Reading substitutions in a minibinder against a Halorussus protein

The target is a DUF7344 domain-containing protein from Halorussus.

Target sequence: MSENGGNDESDGNDGDRDDAPAECDDGRDRAKAHDDRPAGSVTLSLDATLELLANHDRRAIVAYLRDASDRTATVSELSDHLVERRAERTGERPGQSHVYSTLYHIHIPKLVDAGVVDYDARTEEVRYWGSERLETWHDRIERNES

Starting binder: EEIEEILEEFFDSAIEFFYLLRRELRENGNSEERYETTDRLIKQMAEFAKGFERFLEKLEEEQ

A model of the two together, with the target as the first chain:
Amino acid sequence: MSENGGNDESDGNDGDRDDAPAECDDGRDRAKAHDDRPAGSVTLSLDATLELLANHDRRAIVAYLRDASDRTATVSELSDHLVERRAERTGERPGQSHVYSTLYHIHIPKLVDAGVVDYDARTEEVRYWGSERLETWHDRIERNES
Amino acid sequence: EEIEEILEEFFDSAIEFFYLLRRELRENGNSEERYETTDRLIKQMAEFAKGFERFLEKLEEEQ
Repeated sequence: MSENGGNDESDGNDGDRDDAPAECDDGRDRAKAHDDRPAGSVTLSLDATLELLANHDRRAIVAYLRDASDRTATVSELSDHLVERRAERTGERPGQSHVYSTLYHIHIPKLVDAGVVDYDARTEEVRYWGSERLETWHDRIERNES
Repeated sequence: EEIEEILEEFFDSAIEFFYLLRRELRENGNSEERYETTDRLIKQMAEFAKGFERFLEKLEEEQ
């Protein structure tokens, strides 16, 4: 007596079908690389905001990241940017390793601690999240500083 | 809440006034000194904001 009938074909294949294609291609594949987060994704107090902006190199870092198309930059790119800005101000290029060290040991940690950026040690990439208050004050200061 | 907004408006006005004053006095510092002076101003504003927030917290605790 072999019994082959009566087997239920309700296999997991039907349960895990990928038949929802139209909703998946709406341009949401760019996880975290796109600045589509709502304003104020990071809440920052006024004193913390001003403390972050009380250094012109940190203001330059924020400006660079705000202009980046994916709001991401490597520590090396940020270091190059700071070196170029100092050369423009003073006519002399600072030591690259000193700028890199200050960026890595002081500026990026302050921005990470405030939640304004994330740092990925594997890629040495800095991802900018920002804060509504930070960007408001950044604009106010930069508008008057230029 | 409302008091914090008043402080922010005060600081925005103070920054604008500071830059207007520097312009009227025909500031002669180099660009590095200008940036360092701005850094010091903002640092003082941060310290004031920090002390002001602690003051507000004490008022709430006293209720």

Every structure and outcome here is a computed prediction, not a measurement.

Is Y19H+Y35R+A46N deleterious to predicted binding? In the starting binder, Y19 touches target N144, Y35 lies against target H56, R89 and E145, and A46 against target L50 and E51.

Prediction: Yes, severely. No reliable complex emerges, so the starting binder remains the working design. Arginine may be repelled by target R89, and asparagine may crowd alanine's spot.

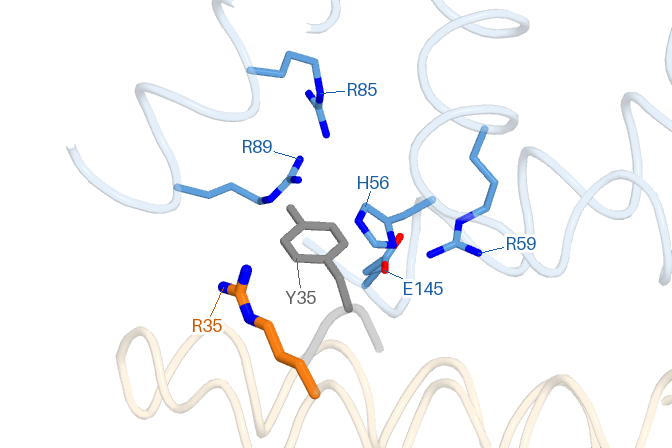
Y35R overlaid on the earlier pose near target H56, R89 and E145, with the old side chain gray, the new orange and target residues blue. Throughout, dashed lines are the polar contacts of just the one model drawn; the text follows the consensus of the predictions, so the two can differ.

Is modelled binding impaired by E4A+E32R+K50I? Binder E4 and E32 form salt bridges with target R133 and R89 respectively, while K50 rests on target D47.

Prediction: Yes, greatly impaired. The mutant finds no convincing placement. Turning E32 positive beside a target arginine is a plausible cause.

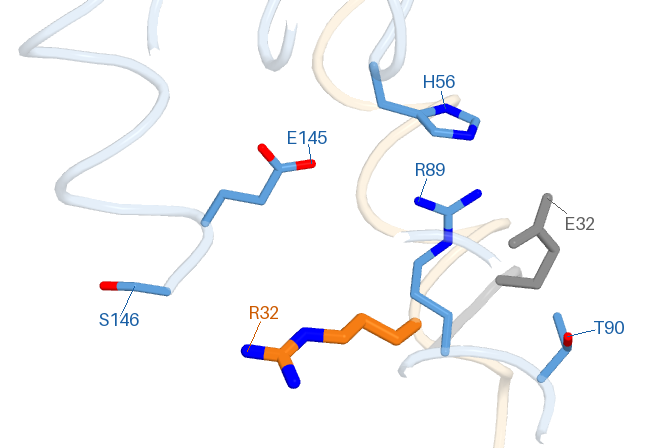
E32R overlaid on the earlier pose near target H56, R89 and T90.

Would F11Y+E36D+T38S be expected to hurt how this binder sticks? Binder F11 sits against target L46, L50 and W137, E36 grazes target H56, and T38 touches target E145.

Prediction: Yes, it should hurt. Y11 and D36 keep their partners, but S38 only brushes the target, and binder I42 and M45 each lose a leucine contact. Tyrosine's hydroxyl may suit this oily patch poorly.

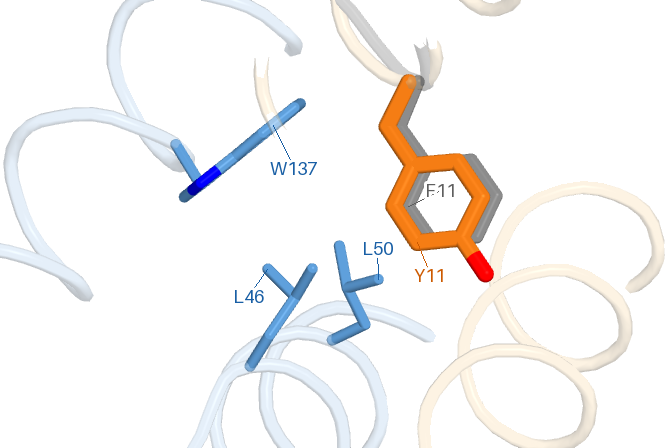
F11Y with target L46, L50 and W137.

Is the target predicted to be bound less tightly after E16K+E53R? Binder E16 hardly reaches target N144, and E53 sits near the similarly charged target D47.

Prediction: No, more tightly, and this becomes the working design. R53 forms a salt bridge with target D47. Replacing repulsion with attraction probably explains the gain, since K16 lands unpromisingly near target R143.

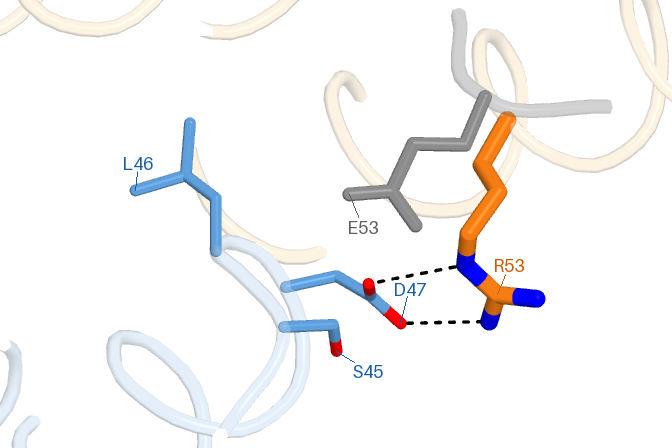
E53R with target S45, L46 and D47.

How does computed binding shift with I15L+T38Y+E47K? Binder I15 touches target W137 and N144, T38 meets target E145, and E47 lies near another acid, target E51.

Prediction: It shifts upward, and all three substitutions join the working design. L15 additionally reaches target R140 and I141. Y38 rests against target I141, N144 and E145 and hydrogen-bonds to the I141 backbone, while K47 pairs with target E3. Fuller packing and relieved repulsion may both contribute.

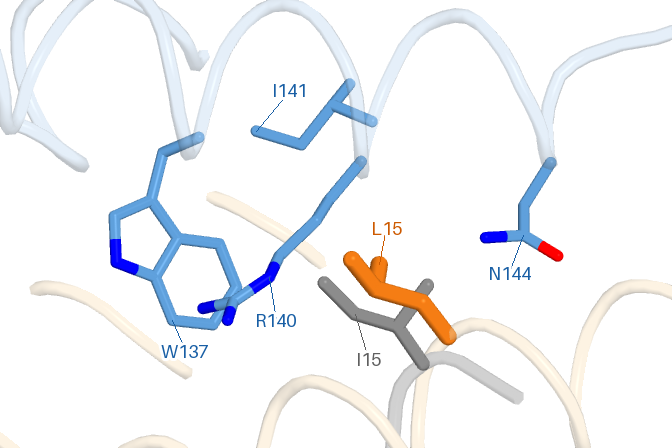
I15L with target W137, R140, I141 and N144.

Were the binder to carry F10V+K16G+K43E, how would it fare? Its F10 has no lasting target contact, K16 grazes target N144, and K43 leans on target A54.

Prediction: Likely worse than the working design. E43 only skims target A54, and binder E8 and E32 lose hydrogen bonds. Glycine may loosen the first helix, and glutamate may be unwelcome near target E51.

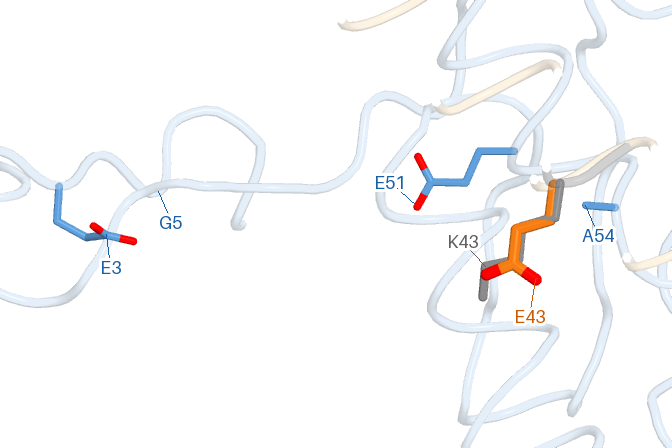
K43E with target E3, E51 and A54.

Is F11E+L15T+Y35S deleterious? Binder F11 covers target L46, L50 and W137, L15 covers target W137, R140, I141 and N144, and Y35 meets target H56, R89 and E145.

Prediction: Yes, strongly. E11 gains a salt bridge to target R133 but leaves L50, T15 makes only glancing contacts, and S35 hydrogen-bonds to target E145 but leaves R89. The new polar links apparently cannot replace hydrophobic packing.

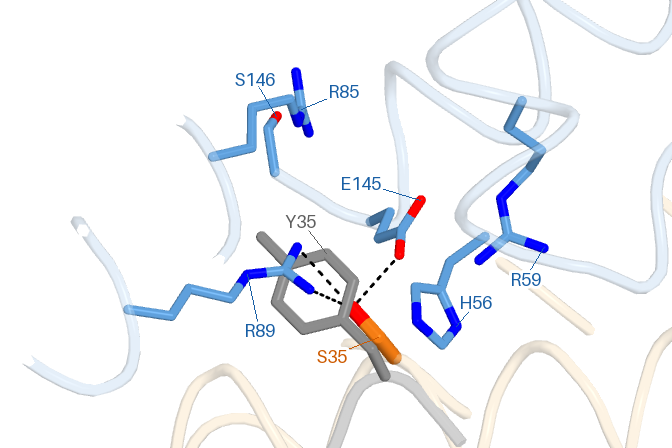
Y35S with target H56, R59, R89 and E145.

Is predicted binding impaired by D12W+L15Q+R53T? Binder D12 touches target R140, L15 lies across target W137 and I141, and R53 pairs with target D47.

Prediction: Yes, heavily. W12 contacts target W137 and R140, but Q15 scarcely engages and T53 loses the salt bridge. Those losses probably outweigh the added aromatic contact.

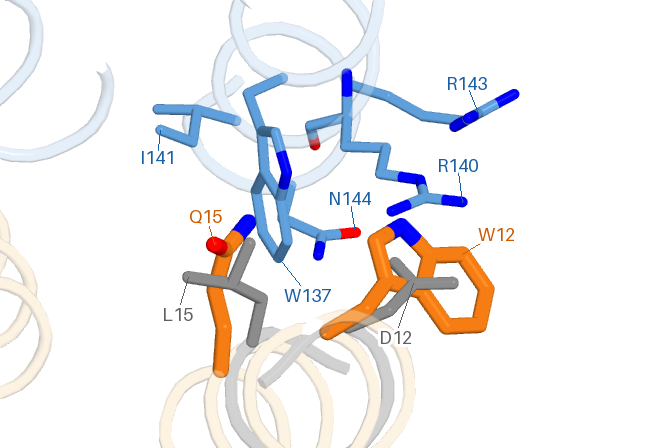
L15Q and D12W with target W137, R140 and I141.

Would D12Y+A46Q+K47G be expected to hurt binding? Binder D12 rests on target R140, A46 on target L50 and E51, and K47 pairs with target E3.

Prediction: Yes, it should hurt badly. No dependable pose appears. Glutamine may be too large for position 46, although losing two charges and introducing a helix-weakening glycine could also matter.

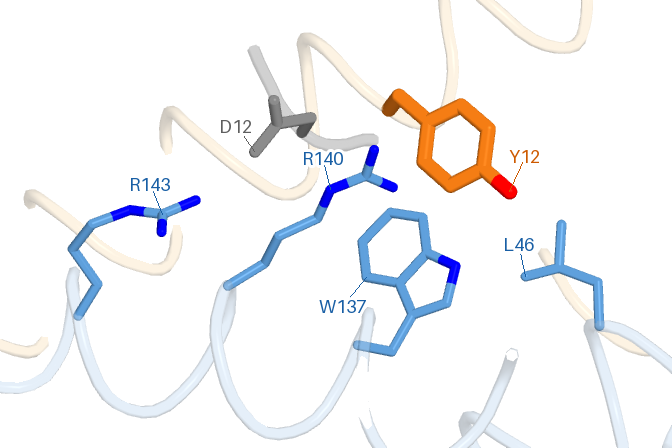
D12Y overlaid on the earlier pose near target W137, R140 and R143.

Is the target expected to be bound less tightly after E8F+R22K+A46E? Binder E8 touches target L46, pairs with R133 and hydrogen-bonds to W137. Binder R22 brushes target E145, and A46 faces target L50 and E51.

Prediction: Yes, far less tightly, with no trustworthy complex. Phenylalanine cannot make E8's polar bonds, and E46 would put a larger, acidic side chain beside target E51.

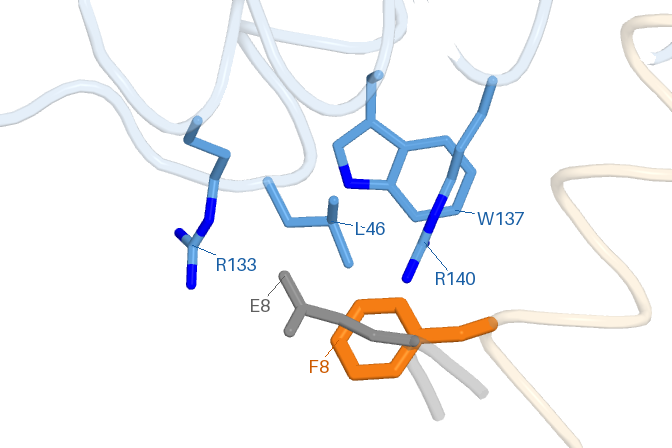
E8F with target L46, R133, W137 and R140.

How does modelled binding shift with L15Q+E32Q+A46F? Binder L15 covers target W137 and I141, E32 bonds with target H56 and R89, and A46 sits against target L50 and E51.

Prediction: It shifts sharply downward, leaving the pose uncertain. Polar, charged and aromatic replacements for A46 have all accompanied this result. That suggests limited room, though none was tested alone.

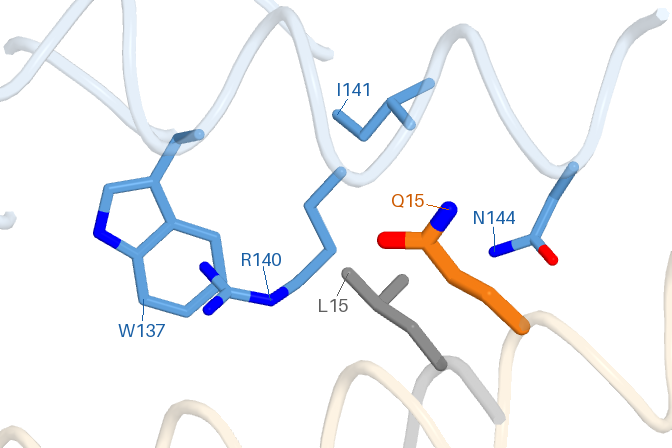
L15Q with target W137, R140, I141 and N144.

Were the binder to carry E8K+F11L+E36I, how would it fare? Its E8 bonds with target R133 and W137, F11 spans target L46, L50 and W137, and E36 skims target H56.

Prediction: Likely worse than the working design. K8 loses both polar bonds, L11 misses target L50, and I36 makes no steady contact. Lysine probably suits the neighboring target arginines poorly.

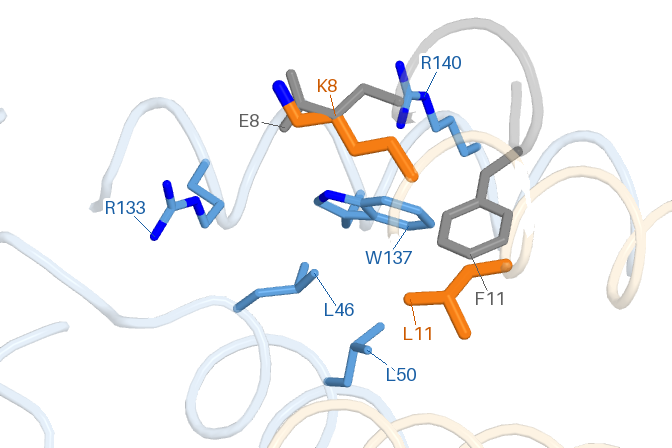
E8K and F11L with target L46, L50, R133 and W137.

Is L7E+F11L+M45Y deleterious? Binder L7 touches target L46, M45 touches target L50, and F11 reaches both leucines and target W137.

Prediction: Yes, severely. E7 still meets target L46, but L11 leaves it, and Y45 hardly reaches target L50. Leucine seems too small to span what phenylalanine does, and E7 brings a charge to a hydrophobic surface.

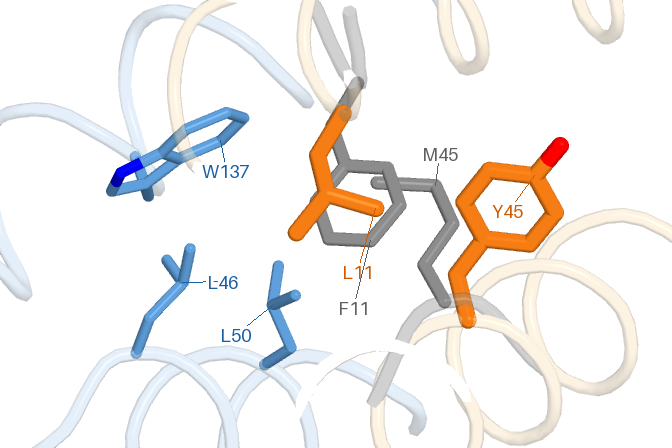
F11L and M45Y with target L46, L50 and W137.

Is computed binding impaired by E4R+Y38H+K43L? Binder E4 pairs with target R133, Y38 hydrogen-bonds to the target I141 backbone and touches N144 and E145, and K43 rests on target A54.

Prediction: Yes, impaired. R4 only grazes target R133, L43 stays on A54, and H38 retains only E145. Histidine is probably too short to match tyrosine's reach.

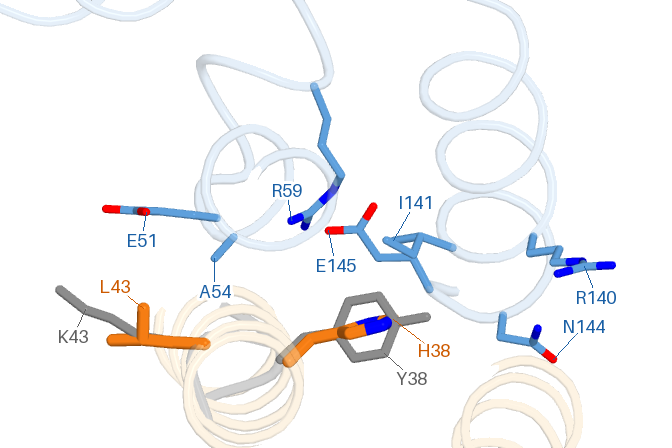
Y38H and K43L with target A54, I141, N144 and E145.

Would L15A+R34L+A49G be expected to hurt binding? Binder L15 lies across target W137 and I141, R34 hydrogen-bonds to the target E145 backbone, and A49 touches target L46 and D47.

Prediction: Yes, it should hurt greatly. A15 and L34 lose steady contact, and G49 merely brushes target D47. Together with the threonine and glutamine mutants, this suggests position 15 needs hydrophobic bulk.

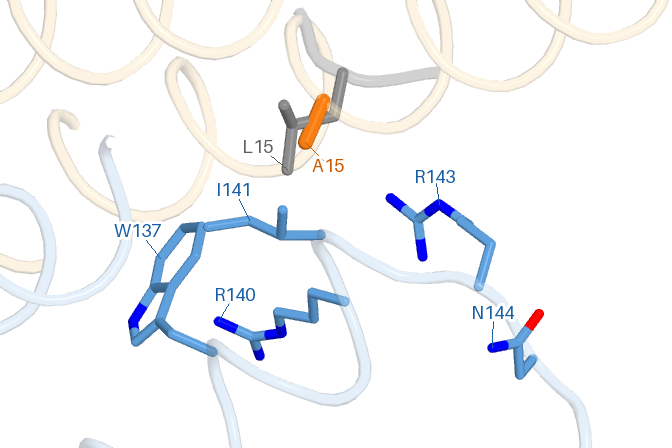
L15A with target W137, R140 and I141.

Is the target predicted to be bound less tightly after E4D+Y19Q+Y35E? Binder E4 pairs with target R133, Y19 touches target N144, and Y35 lies against target H56, R89 and E145.

Prediction: No, more tightly, and this becomes the working design. D4 loses its salt bridge, which appears dispensable. Q19 hydrogen-bonds to target R143 and the backbones of R140 and I141. E35 keeps target H56 and R89 and pairs with R59. These new bonds plausibly outweigh its proximity to the acidic target E145.

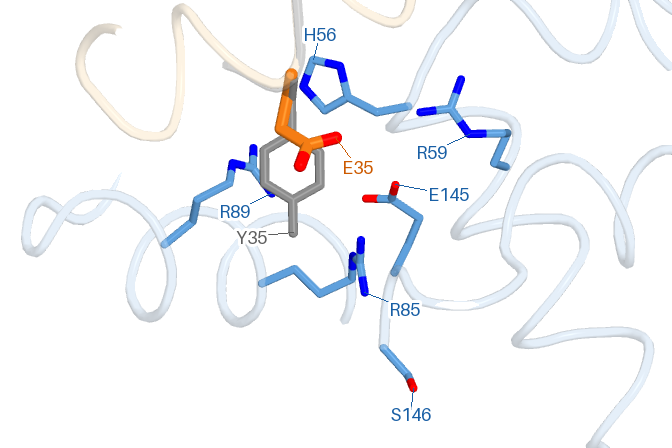
Y35E with target H56, R59, R89 and E145.

The best design overall carries E4D+I15L+E16K+Y19Q+Y35E+T38Y+E47K+E53R. Its interface is confidently modelled, and it is predicted to bind far better than the starting binder.

Final binder: EEIDEILEEFFDSALKFFQLLRRELRENGNSEEREETYDRLIKQMAKFAKGFRRFLEKLEEEQ

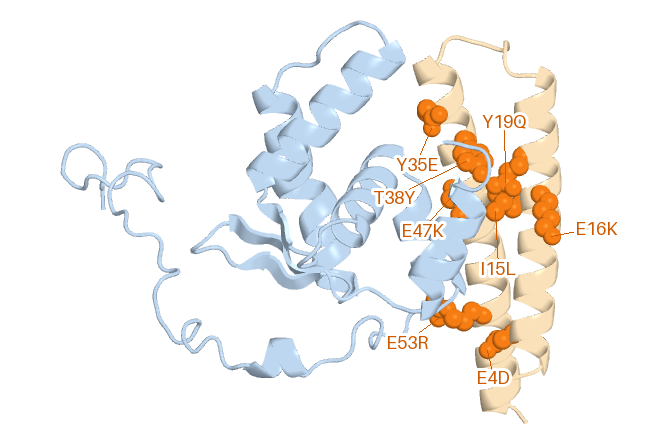
The final complex, with the target pale blue, the binder pale orange and side chains differing from the start as orange spheres.

What does this target want? Because substitutions came in groups, individual preferences remain inferences. The predictions favor a hydrophobic center: binder F11 and L15 against target L46, W137 and I141, with I42 and M45 on target L50. They favor small alanines at binder positions 46 and 49, and a tyrosine at 38 that reaches the target I141 backbone.

Around that center, they favor complementary charges. Binder E8 and D12 meet target R133, R140 and R143, while binder E32, E35 and D39 meet target H56, R59, R86 and R89. Binder K43 and R53 pair with target E51 and D47, and binder Q19 adds hydrogen bonds at the edge.

The predictions discourage enlarging A46, putting small or polar residues at 11 or 15, placing positive charges at 8, 32 or 35, and introducing glycine into the binder's helices.